A lone bulky ring, that of a tryptophan, stands out among the strand residues at this site on the DUF2513 domain-containing protein of Dialister invisus. An antibody Fv was designed against the site by making each variant from the working design, the best one so far. All structures were modeled, so every effect on binding should be read as a prediction, not a measurement.

Target sequence: MKRDLDLLRNMLLKIEKLNSANTQITKESFSDLNSDIDLIYYHLQLLNDAGFIESSDISWKLSSNMLVKRLTFSGCEYLDLVRNQGIWENTKSKLIKIGGSASISIIKEVAESVVREGLKTFT

Starting Fv: VH: EVQLVESGGGVVQPGGSLRLSCAVSGFTVSSDDMHWVRQAPGKGLDWVSLIDDERGDTYYADSVKGRFTISRDSSKNSLYLQMNSLRTEDTALYYCAKSKMIPEGGQLVLDHIWGQGTMVTVSS VL: DIQMTQSPSSLSASVGDRVTITCRASQSIGTKLNWYQQKPGKAPKLLIYVALLRASGVPSRFSGSGSGTDFTLTISSLQPEDFATYYCQQLYSYPYTFGPGTKVDIK

Modelled complex:
């Protein structure tokens, strides 16, 4: 399965929204973002590996699953960089110019540059 | 609309036999894990037996192995517990229960429903 | 067989109190643990499954935590309807043993 940066961002946004509602967040909580439940679980694993969420294993019989407990500090900082749709679209455009694939630290640097350019517009 | 109704309890002498029934509605008896759990008067919960939703494999507590048999009948949509060689320590309220993990409305749900129980008294 | 213990065996508490009940397994069971509430003369009711998730219709004041061998059921603000006996059950391996129960009484 291939990493989908839009899905990762949208899942982080949904986790933030659902945590405000005190909701139990599992792979089933993201069915509106993508109907492929295996792809959703893979992206939960990616968010966990990146240190963006705190989670617990709740797998049952043959079904793999996790409970998302919260966004981590790193998860919140990443989300703050990429939450604005205009900043995110510009970030993706710049990432396409360097081959479309990048590490999380490169994505953060590009998103910070897009934010910095936006601040110049206001001055 | 899921219902589980136990029956077949009563008073029996040690060494006797009883057959408990659990009539289910709102689901098919073979589609879920089905359990028997008992509770002696004033005591805690004691797991007795299970028949699984996959192949219908059966499992028993050590205290009842060789004496009790769990079974199901899809034509009657019912679960059974055949109890042989009954002992005084088998005196309890016997519950049937179903369990199934269901994705529902963007949430994971464990559907876990119990009946009201049927009383078995083993005394001389 | 996996032995389950619970602590305390009983407690007295007032409405509004935070109540914590502990369950311990004799070996690691991951998160394969349920919590039940039982009131006198009634069948048990599922509260928490896979150690962590509230069952449908269970108030948010109930929460489960833990993994491995040590598990906790917490009631953040005890209500009059919460006076009952609480059981844990492991679902890691047969037989699916229950803990002995914790009785929560009015103070």
């Amino acid at each position: 399965m291939k990493r989908d940066l839009d899905l990762l961002r949208n899942m982080l946004l949904k986790i933030e929204k659902l945590n405000s509602a005190n909701t139990q967040i599992t792979k089933e909580s993201f069915s509106d973002l993508n109907s492929d439940i295996d792809l959703i679980y893979y992206h939960l694993q990616l968010l966990n590996d990146a240190g963006f969420i705190e989670s617990s294993d709740i797998s049952w019989k043959l079904s793999s699953n996790m409970l998302v407990k919260r966004l981590t500090f790193s998860g919140c900082e990443y989300l703050d960089l990429v939450r604005n749709q205009g900043i995110w679209e510009n970030t993706k455009s710049k990432l396409i110019k360097i081959g479309g694939s990048a590490s999380i630290s490169i994505i953060k640097e590009v998103a910070e540059s897009v934010v910095r350019e936006g601040l110049k517009t206001f001055t | 609309e899921v219902q589980l109704v136990e029956s077949g309890g009563g008073v029996v002498q040690p060494g006797g036999s009883l057959r408990l029934s659990c009539a289910v509605s709102g689901f098919t008896v073979s589609s879920d894990d089905m359990h028997w759990v008992r509770q002696a008067p004033g005591k805690g919960l004691d797991w007795v037996s299970l028949i699984d939703d996959e192949r219908g494999d059966t499992y028993y507590a050590d205290s009842v192995k060789g004496r009790f048999t769990i079974s199901r009948d899809s034509s009657k949509n019912s679960l059974y517990l055949q109890m042989n060689s009954l002992r005084t320590e088998d005196t309890a309220l016997y519950y049937c229960a179903k369990s199934k993990m269901i994705p529902e409305g963007g949430q994971l749900v464990l559907d876990h429903i119990w009946g009201q129980g049927t009383m078995v008294t083993v005394s001389s | 067989d996996i032995q389950m213990t619970q602590s305390p065996s009983s407690l007295s508490a007032s409405v509004g109190d935070r109540v914590t009940i502990t369950c311990r397994a004799s070996q690691s069971i991951g998160t394969k643990l349920n919590w039940y509430q039982q009131k006198p003369g009634k069948a048990p009711k599922l509260l928490i499954y896979v150690a962590l998730l509230r069952a449908s219709g269970v108030p948010s004041r109930f929460s489960g935590s833990g993994s491995g061998t040590d598990f906790t059921l917490t009631i953040s603000s005890l209500q009059p309807e919460d006076f009952a006996t609480y059981y844990c059950q492991q679902l890691y391996s047969y037989p699916y043993t229950f803990g002995p129960g914790t009785k929560v009484d009015i103070k």

Numbering is sequential along each chain. Antibody residues are marked VH or VL, and unmarked residues belong to the target.

At the start, VH M101 and VL V50 lay against the tryptophan, W60, while VH D33 and VH D53 formed salt bridges with its neighbor K61. VL T31 and VL K32 hydrogen-bonded to the strand backbone at D57 and S59. CDR-L2 covered Q24, I58 and L67, and VH L108 met E28 on a helix.

## Variant 1

The mutation was G to L at position 106 of VH, in CDR-H3, where glycine had only grazed the helical residues E28, S29 and S31. By the model, this variant was more likely to bind, and it became the working design. The leucine rested against S29, S31 and D32, although VL L52 lost contact with I58. A nonpolar side chain probably covered helix surface that glycine left open, and may also have steadied the loop.

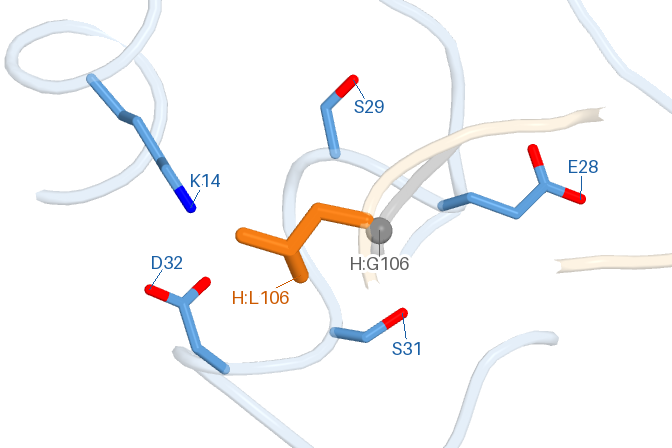
G to L at position 106 of VH, with the old residue gray, the new one orange, and target K14, E28, S29, S31 and D32 blue. Here and below, any dashes link polar atoms that lie close in one sampled model; the description keeps to bonds found in a majority of the models.

## Variant 2

Two mutations were combined: L to I at position 106 of VH, and L to F at position 53 of VL. The first leucine had contacted S29, S31 and D32, and the second Q24, I58 and L67. The pair was modeled as far less likely to bind and was dropped. The antibody could not be placed reliably, so there were no new contacts to interpret, and the two mutations' effects could not be separated.

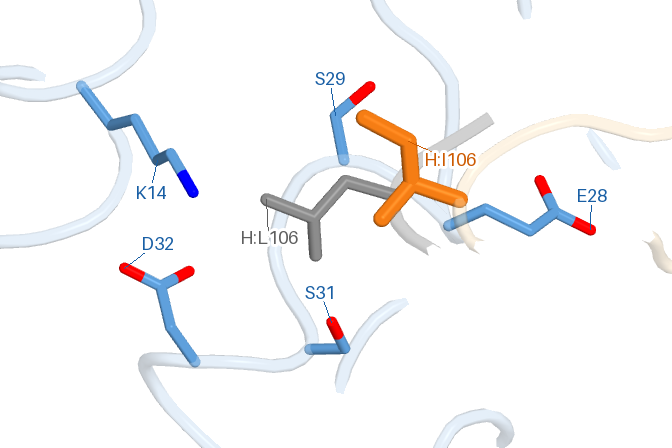
L to I at position 106 of VH, near target S29, S31 and D32.

## Variant 3

In CDR-L1, K to D at position 32 of VL replaced a lysine that hydrogen-bonded to the S59 backbone. The predicted likelihood of binding hardly moved, and the lysine stayed. Aspartate only brushed S59, W60 and K61. The hydrogen bond from VL T31 moved from D57 to S59, CDR-L2 contacts shifted, and VH D53 lost its salt bridge with K61. Gains and losses may have roughly cancelled.

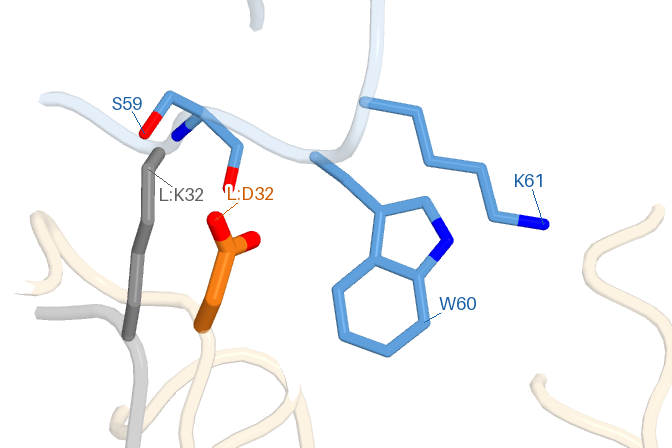
K to D at position 32 of VL, beside target S59, W60 and K61.

## Variant 4

Next came N to R at position 34 of VL, where asparagine had made no consistent target contact. The model found this variant about as likely to bind as the working design, which was retained. Arginine skimmed W60, while VL V50 lost its contact with that residue. The added positive charge apparently found no partner on the target.

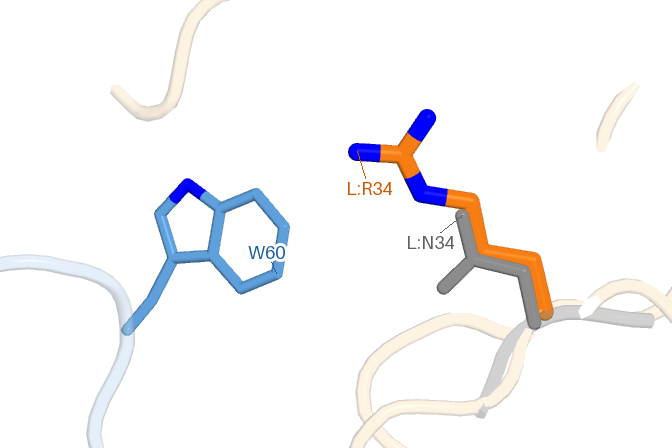
N to R at position 34 of VL, with target W60.

## Variant 5

L to F at position 52 of VL replaced a CDR-L2 leucine that sat against L67. Binding became much less likely in the prediction, so the leucine was kept. No dependable arrangement of the complex emerged. The rigid ring may have fitted poorly beside the target's strands, but there were no contacts to confirm this.

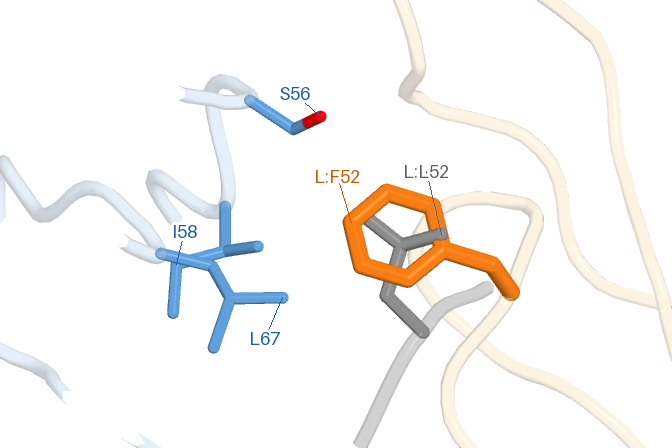
L to F at position 52 of VL, near target S56, I58 and L67.

## Variant 6

In CDR-L3, L to Y at position 91 of VL changed a leucine that lay against W60. The result was less likely to bind, by the model, and was set aside. Tyrosine also lay against W60, so the contacts did not explain the decline. Its greater bulk or its hydroxyl may have been awkward to accommodate.

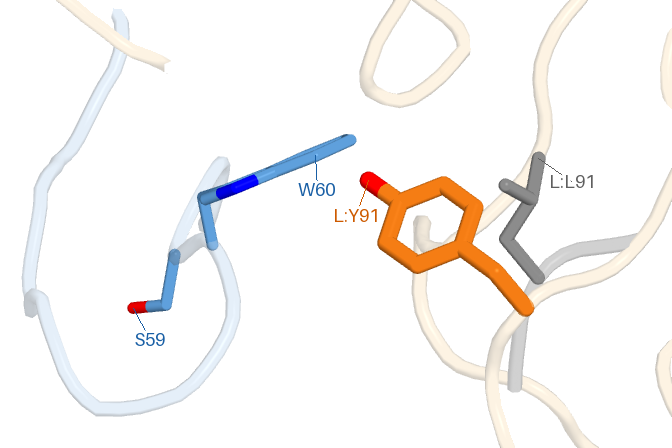
L to Y at position 91 of VL, beside target S59 and W60.

## Variant 7

T to A at position 31 of VL replaced a threonine hydrogen-bonded to the D57 backbone. The model judged binding less likely, and threonine remained. Alanine made only glancing contact with D57, and neighboring VL K32 lost its bond to the S59 backbone. The threonine hydroxyl probably helped hold CDR-L1 along the strand, which a methyl group could not do.

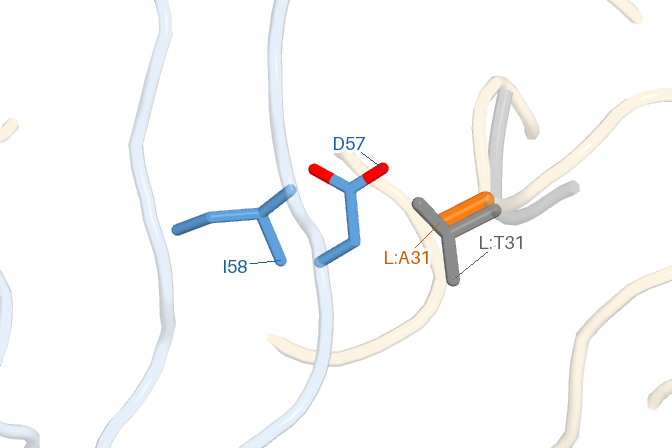
T to A at position 31 of VL, with target D57 and I58.

## Variant 8

The CDR-H1 mutation D to L at position 33 of VH replaced a salt-bridge partner of K61. This variant was predicted to be less likely to bind and was not kept. Leucine scarcely reached K61. New contacts of VL L52 with I58 and VL L53 with T26 apparently did not make up for the missing charge pair.

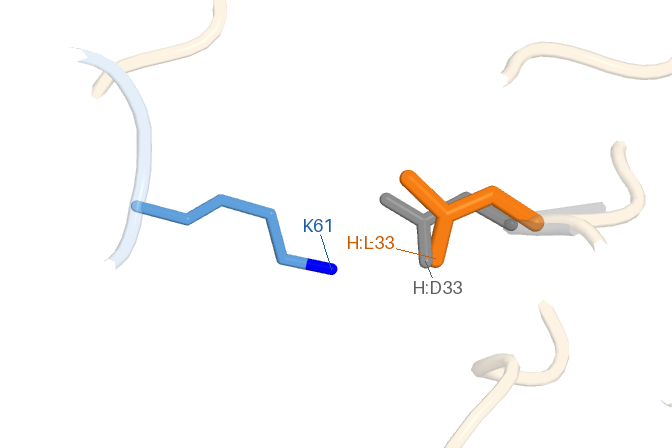
D to L at position 33 of VH, next to target K61.

## Variant 9

S to E at position 99 of VH was paired with K to D at position 32 of VL. The serine had lacked a stable target contact, and the lysine had bonded to the S59 backbone. Together they made binding more likely in the model, and both were carried forward.

VH E99 formed a salt bridge with K61 as VH D53 lost its own, and VL D32 hydrogen-bonded to the K61 backbone. VL T31 switched its hydrogen bonding from D57 to S59, and the VH L106 backbone bonded to S29. Since the VL mutation alone had been neutral, the gain probably came from the glutamate or from the two together, which made the surroundings of K61 more negative.

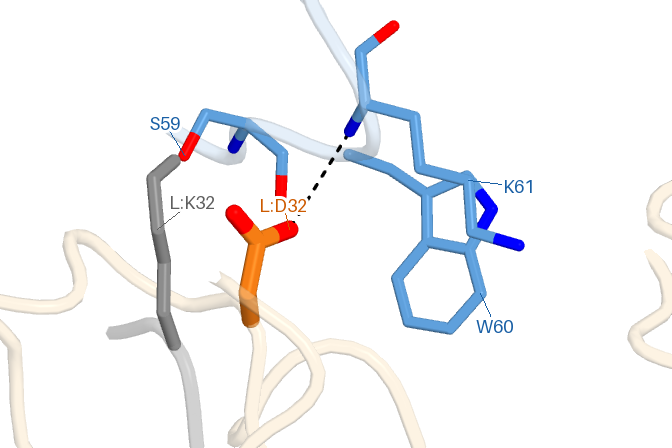
K to D at position 32 of VL, shown with target S59, W60 and K61.

## Variant 10

P to T at position 103 of VH changed a CDR-H3 proline that had only fleeting contact with E28. The computed likelihood of binding rose, and threonine entered the working design. It settled against E28, and VL L52 regained I58 as VL L53 left it. The backbone hydrogen bonds from VH L106 to S29 and VL T31 to S59 were lost. Removing the proline ring may have let the loop fit the helix more closely.

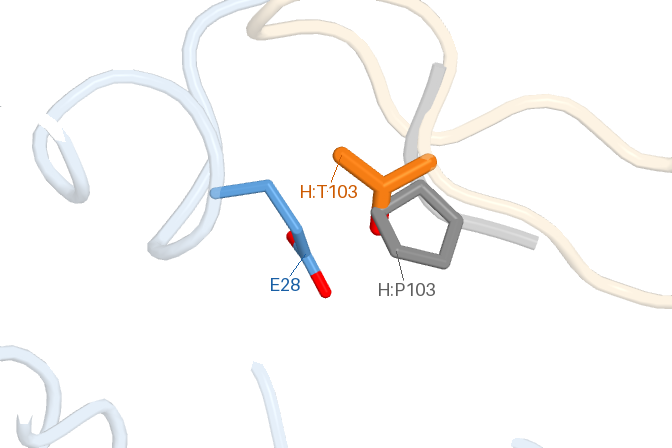
P to T at position 103 of VH, beside target E28.

## Variant 11

D to K at position 32 of VL restored the starting residue in place of the aspartate bonded to the K61 backbone. By the model, the reversion was less likely to bind, so aspartate stayed. Lysine bonded to the S59 backbone again, VL T31 returned to D57, and VH E99 traded its K61 salt bridge for contact with W60. The aspartate therefore mattered in this background, plausibly because a lysine here disturbed the pairing of VH E99 with K61.

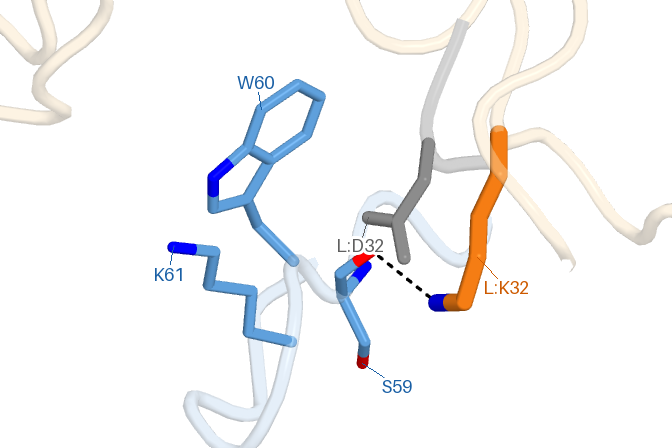
D to K at position 32 of VL, near target S59, W60 and K61.

## Variant 12

V to Y at position 50 of VL replaced a valine nestled against I58 and W60. The model rated the variant far less likely to bind, and it was discarded. Tyrosine kept both contacts and added S59, while VL L53 replaced VL L52 against I58 and further contacts appeared nearby. These changes did not account for so large a fall, although the ring may have crowded a space suited to valine.

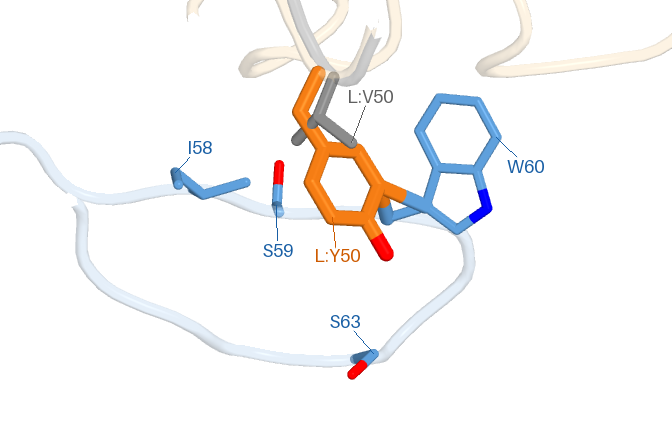
V to Y at position 50 of VL, with target I58, S59, W60 and S63.

## Variant 13

T to Q at position 31 of VL changed a threonine that now touched I58 and bonded to the S59 backbone. The predicted likelihood of binding dropped sharply, leaving the working design unchanged. Glutamine bonded to the D57 backbone instead, and VL D32 lost its bond to K61. Hydrogen bonding alone thus seemed insufficient, and the longer side chain probably misaligned CDR-L1 with the strand.

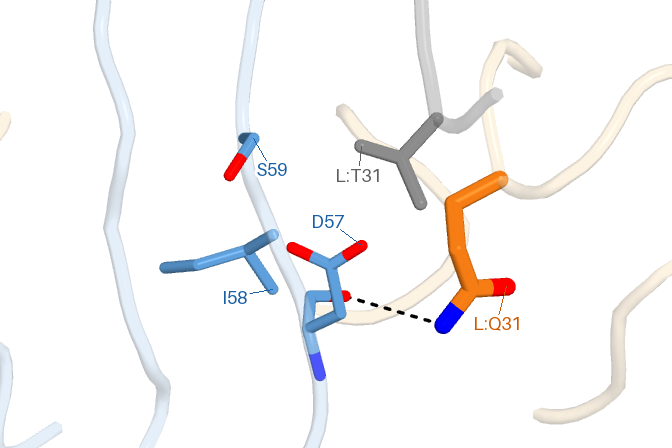
T to Q at position 31 of VL, alongside target D57, I58 and S59.

## Variant 14

L to V at position 106 of VH shortened a side chain that by now leaned on target D32. Binding was about equally likely in the model, and leucine was retained. Valine contacted L18 and S29 and bonded to S29 through its backbone, while VH Q107 bonded to the Q24 backbone. The smaller residue seemed to find a comparable resting place.

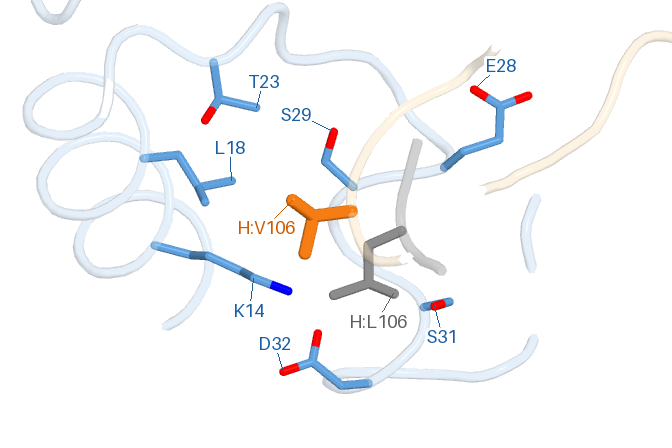
L to V at position 106 of VH, among target L18, S29, S31 and D32.

## Variant 15

This variant combined L to P at position 106 of VH with D to N at position 32 of VL. The leucine had touched target D32, and the VL aspartate had bonded to the K61 backbone. The model showed no clear change in the likelihood of binding, and neither mutation was adopted.

Proline contacted L18 and S29 much as valine had, and VH T103 lost E28. Asparagine preserved the K61 backbone bond and added contact with W60. A negative charge at VL position 32 may therefore have been dispensable, though the mutations could have offset each other.

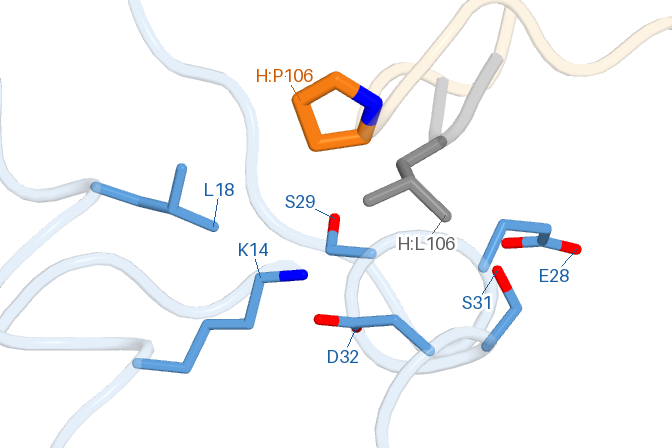
L to P at position 106 of VH, near target L18, E28, S29 and D32.

## Variant 16

M to F at position 101 of VH replaced the CDR-H3 methionine lying against W60. With phenylalanine the antibody was modeled as less likely to bind, so methionine was kept. The ring still met W60, but VH L110 lost that contact, VH E99 lost its K61 salt bridge, and VL L52 left L67. Flexible methionine probably fitted around the tryptophan with less disturbance to its neighbors.

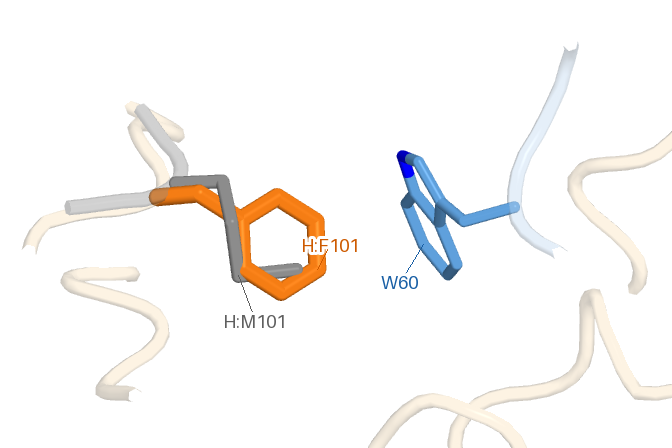
M to F at position 101 of VH, beside target W60.

## Variant 17

L to Y at position 53 of VL changed a leucine in contact with Q24 and L67. The variant was much less likely to bind, by the model, and was not taken forward. Its placement was too uncertain to reveal contacts. An aromatic ring may have been too bulky here, which would also fit variant 2, although phenylalanine at this position was never tried alone.

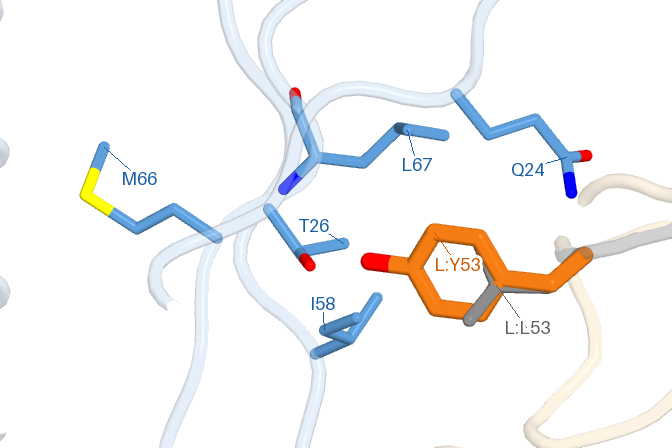
L to Y at position 53 of VL, overlaid on the working design, with target Q24, T26, I58, M66 and L67.

## The final design and what the predictions favored

The best design was variant 10. It carried S to E at position 99, P to T at position 103 and G to L at position 106 of VH, with K to D at position 32 of VL. By the model, it was far more likely to bind than the starting Fv, and its interface was predicted with moderate confidence.

Final Fv: VH: EVQLVESGGGVVQPGGSLRLSCAVSGFTVSSDDMHWVRQAPGKGLDWVSLIDDERGDTYYADSVKGRFTISRDSSKNSLYLQMNSLRTEDTALYYCAKEKMITEGLQLVLDHIWGQGTMVTVSS VL: DIQMTQSPSSLSASVGDRVTITCRASQSIGTDLNWYQQKPGKAPKLLIYVALLRASGVPSRFSGSGSGTDFTLTISSLQPEDFATYYCQQLYSYPYTFGPGTKVDIK

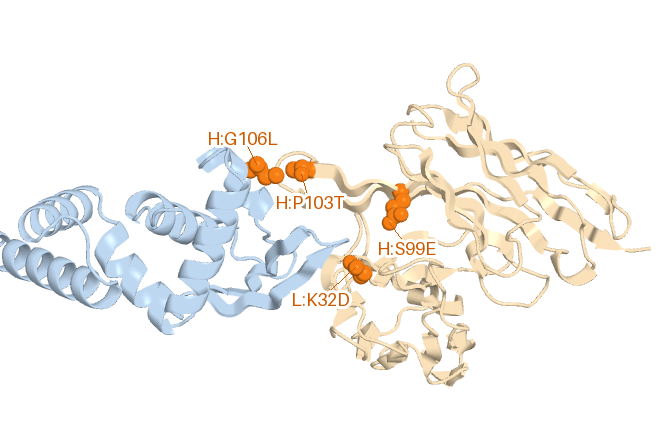
The whole final complex, with the target pale blue, the antibody pale orange, and side chains that differ from the start as orange spheres.

The predictions favored surrounding W60 with nonaromatic, mostly nonpolar side chains: VH M101, VH L110, VL V50 and VL L91, joined by VL N34. Leucines at VL positions 52 and 53 extended this surface over I58, L67 and Q24, and the VL R54 backbone bonded to Q24. K61 was best served by acids at VH positions 33 and 99, together with short polar residues bonding to the target backbone, namely threonine at VL position 31 and aspartate, or possibly asparagine, at VL position 32. On the helical side, VH T103 and VH L108 covered E28, while VH position 106 favored leucine over glycine and tolerated valine and, in a double mutant, proline.

The predictions disfavored removing the acid at VH position 33, exchanging VL T31 for alanine or glutamine, and restoring lysine at VL position 32 once VH E99 was present. Most consistently, they disfavored added aromatic rings. Every variant with one at VH position 101 or VL position 50, 52, 53 or 91 was modeled as less likely to bind, even when the ring kept or added contacts.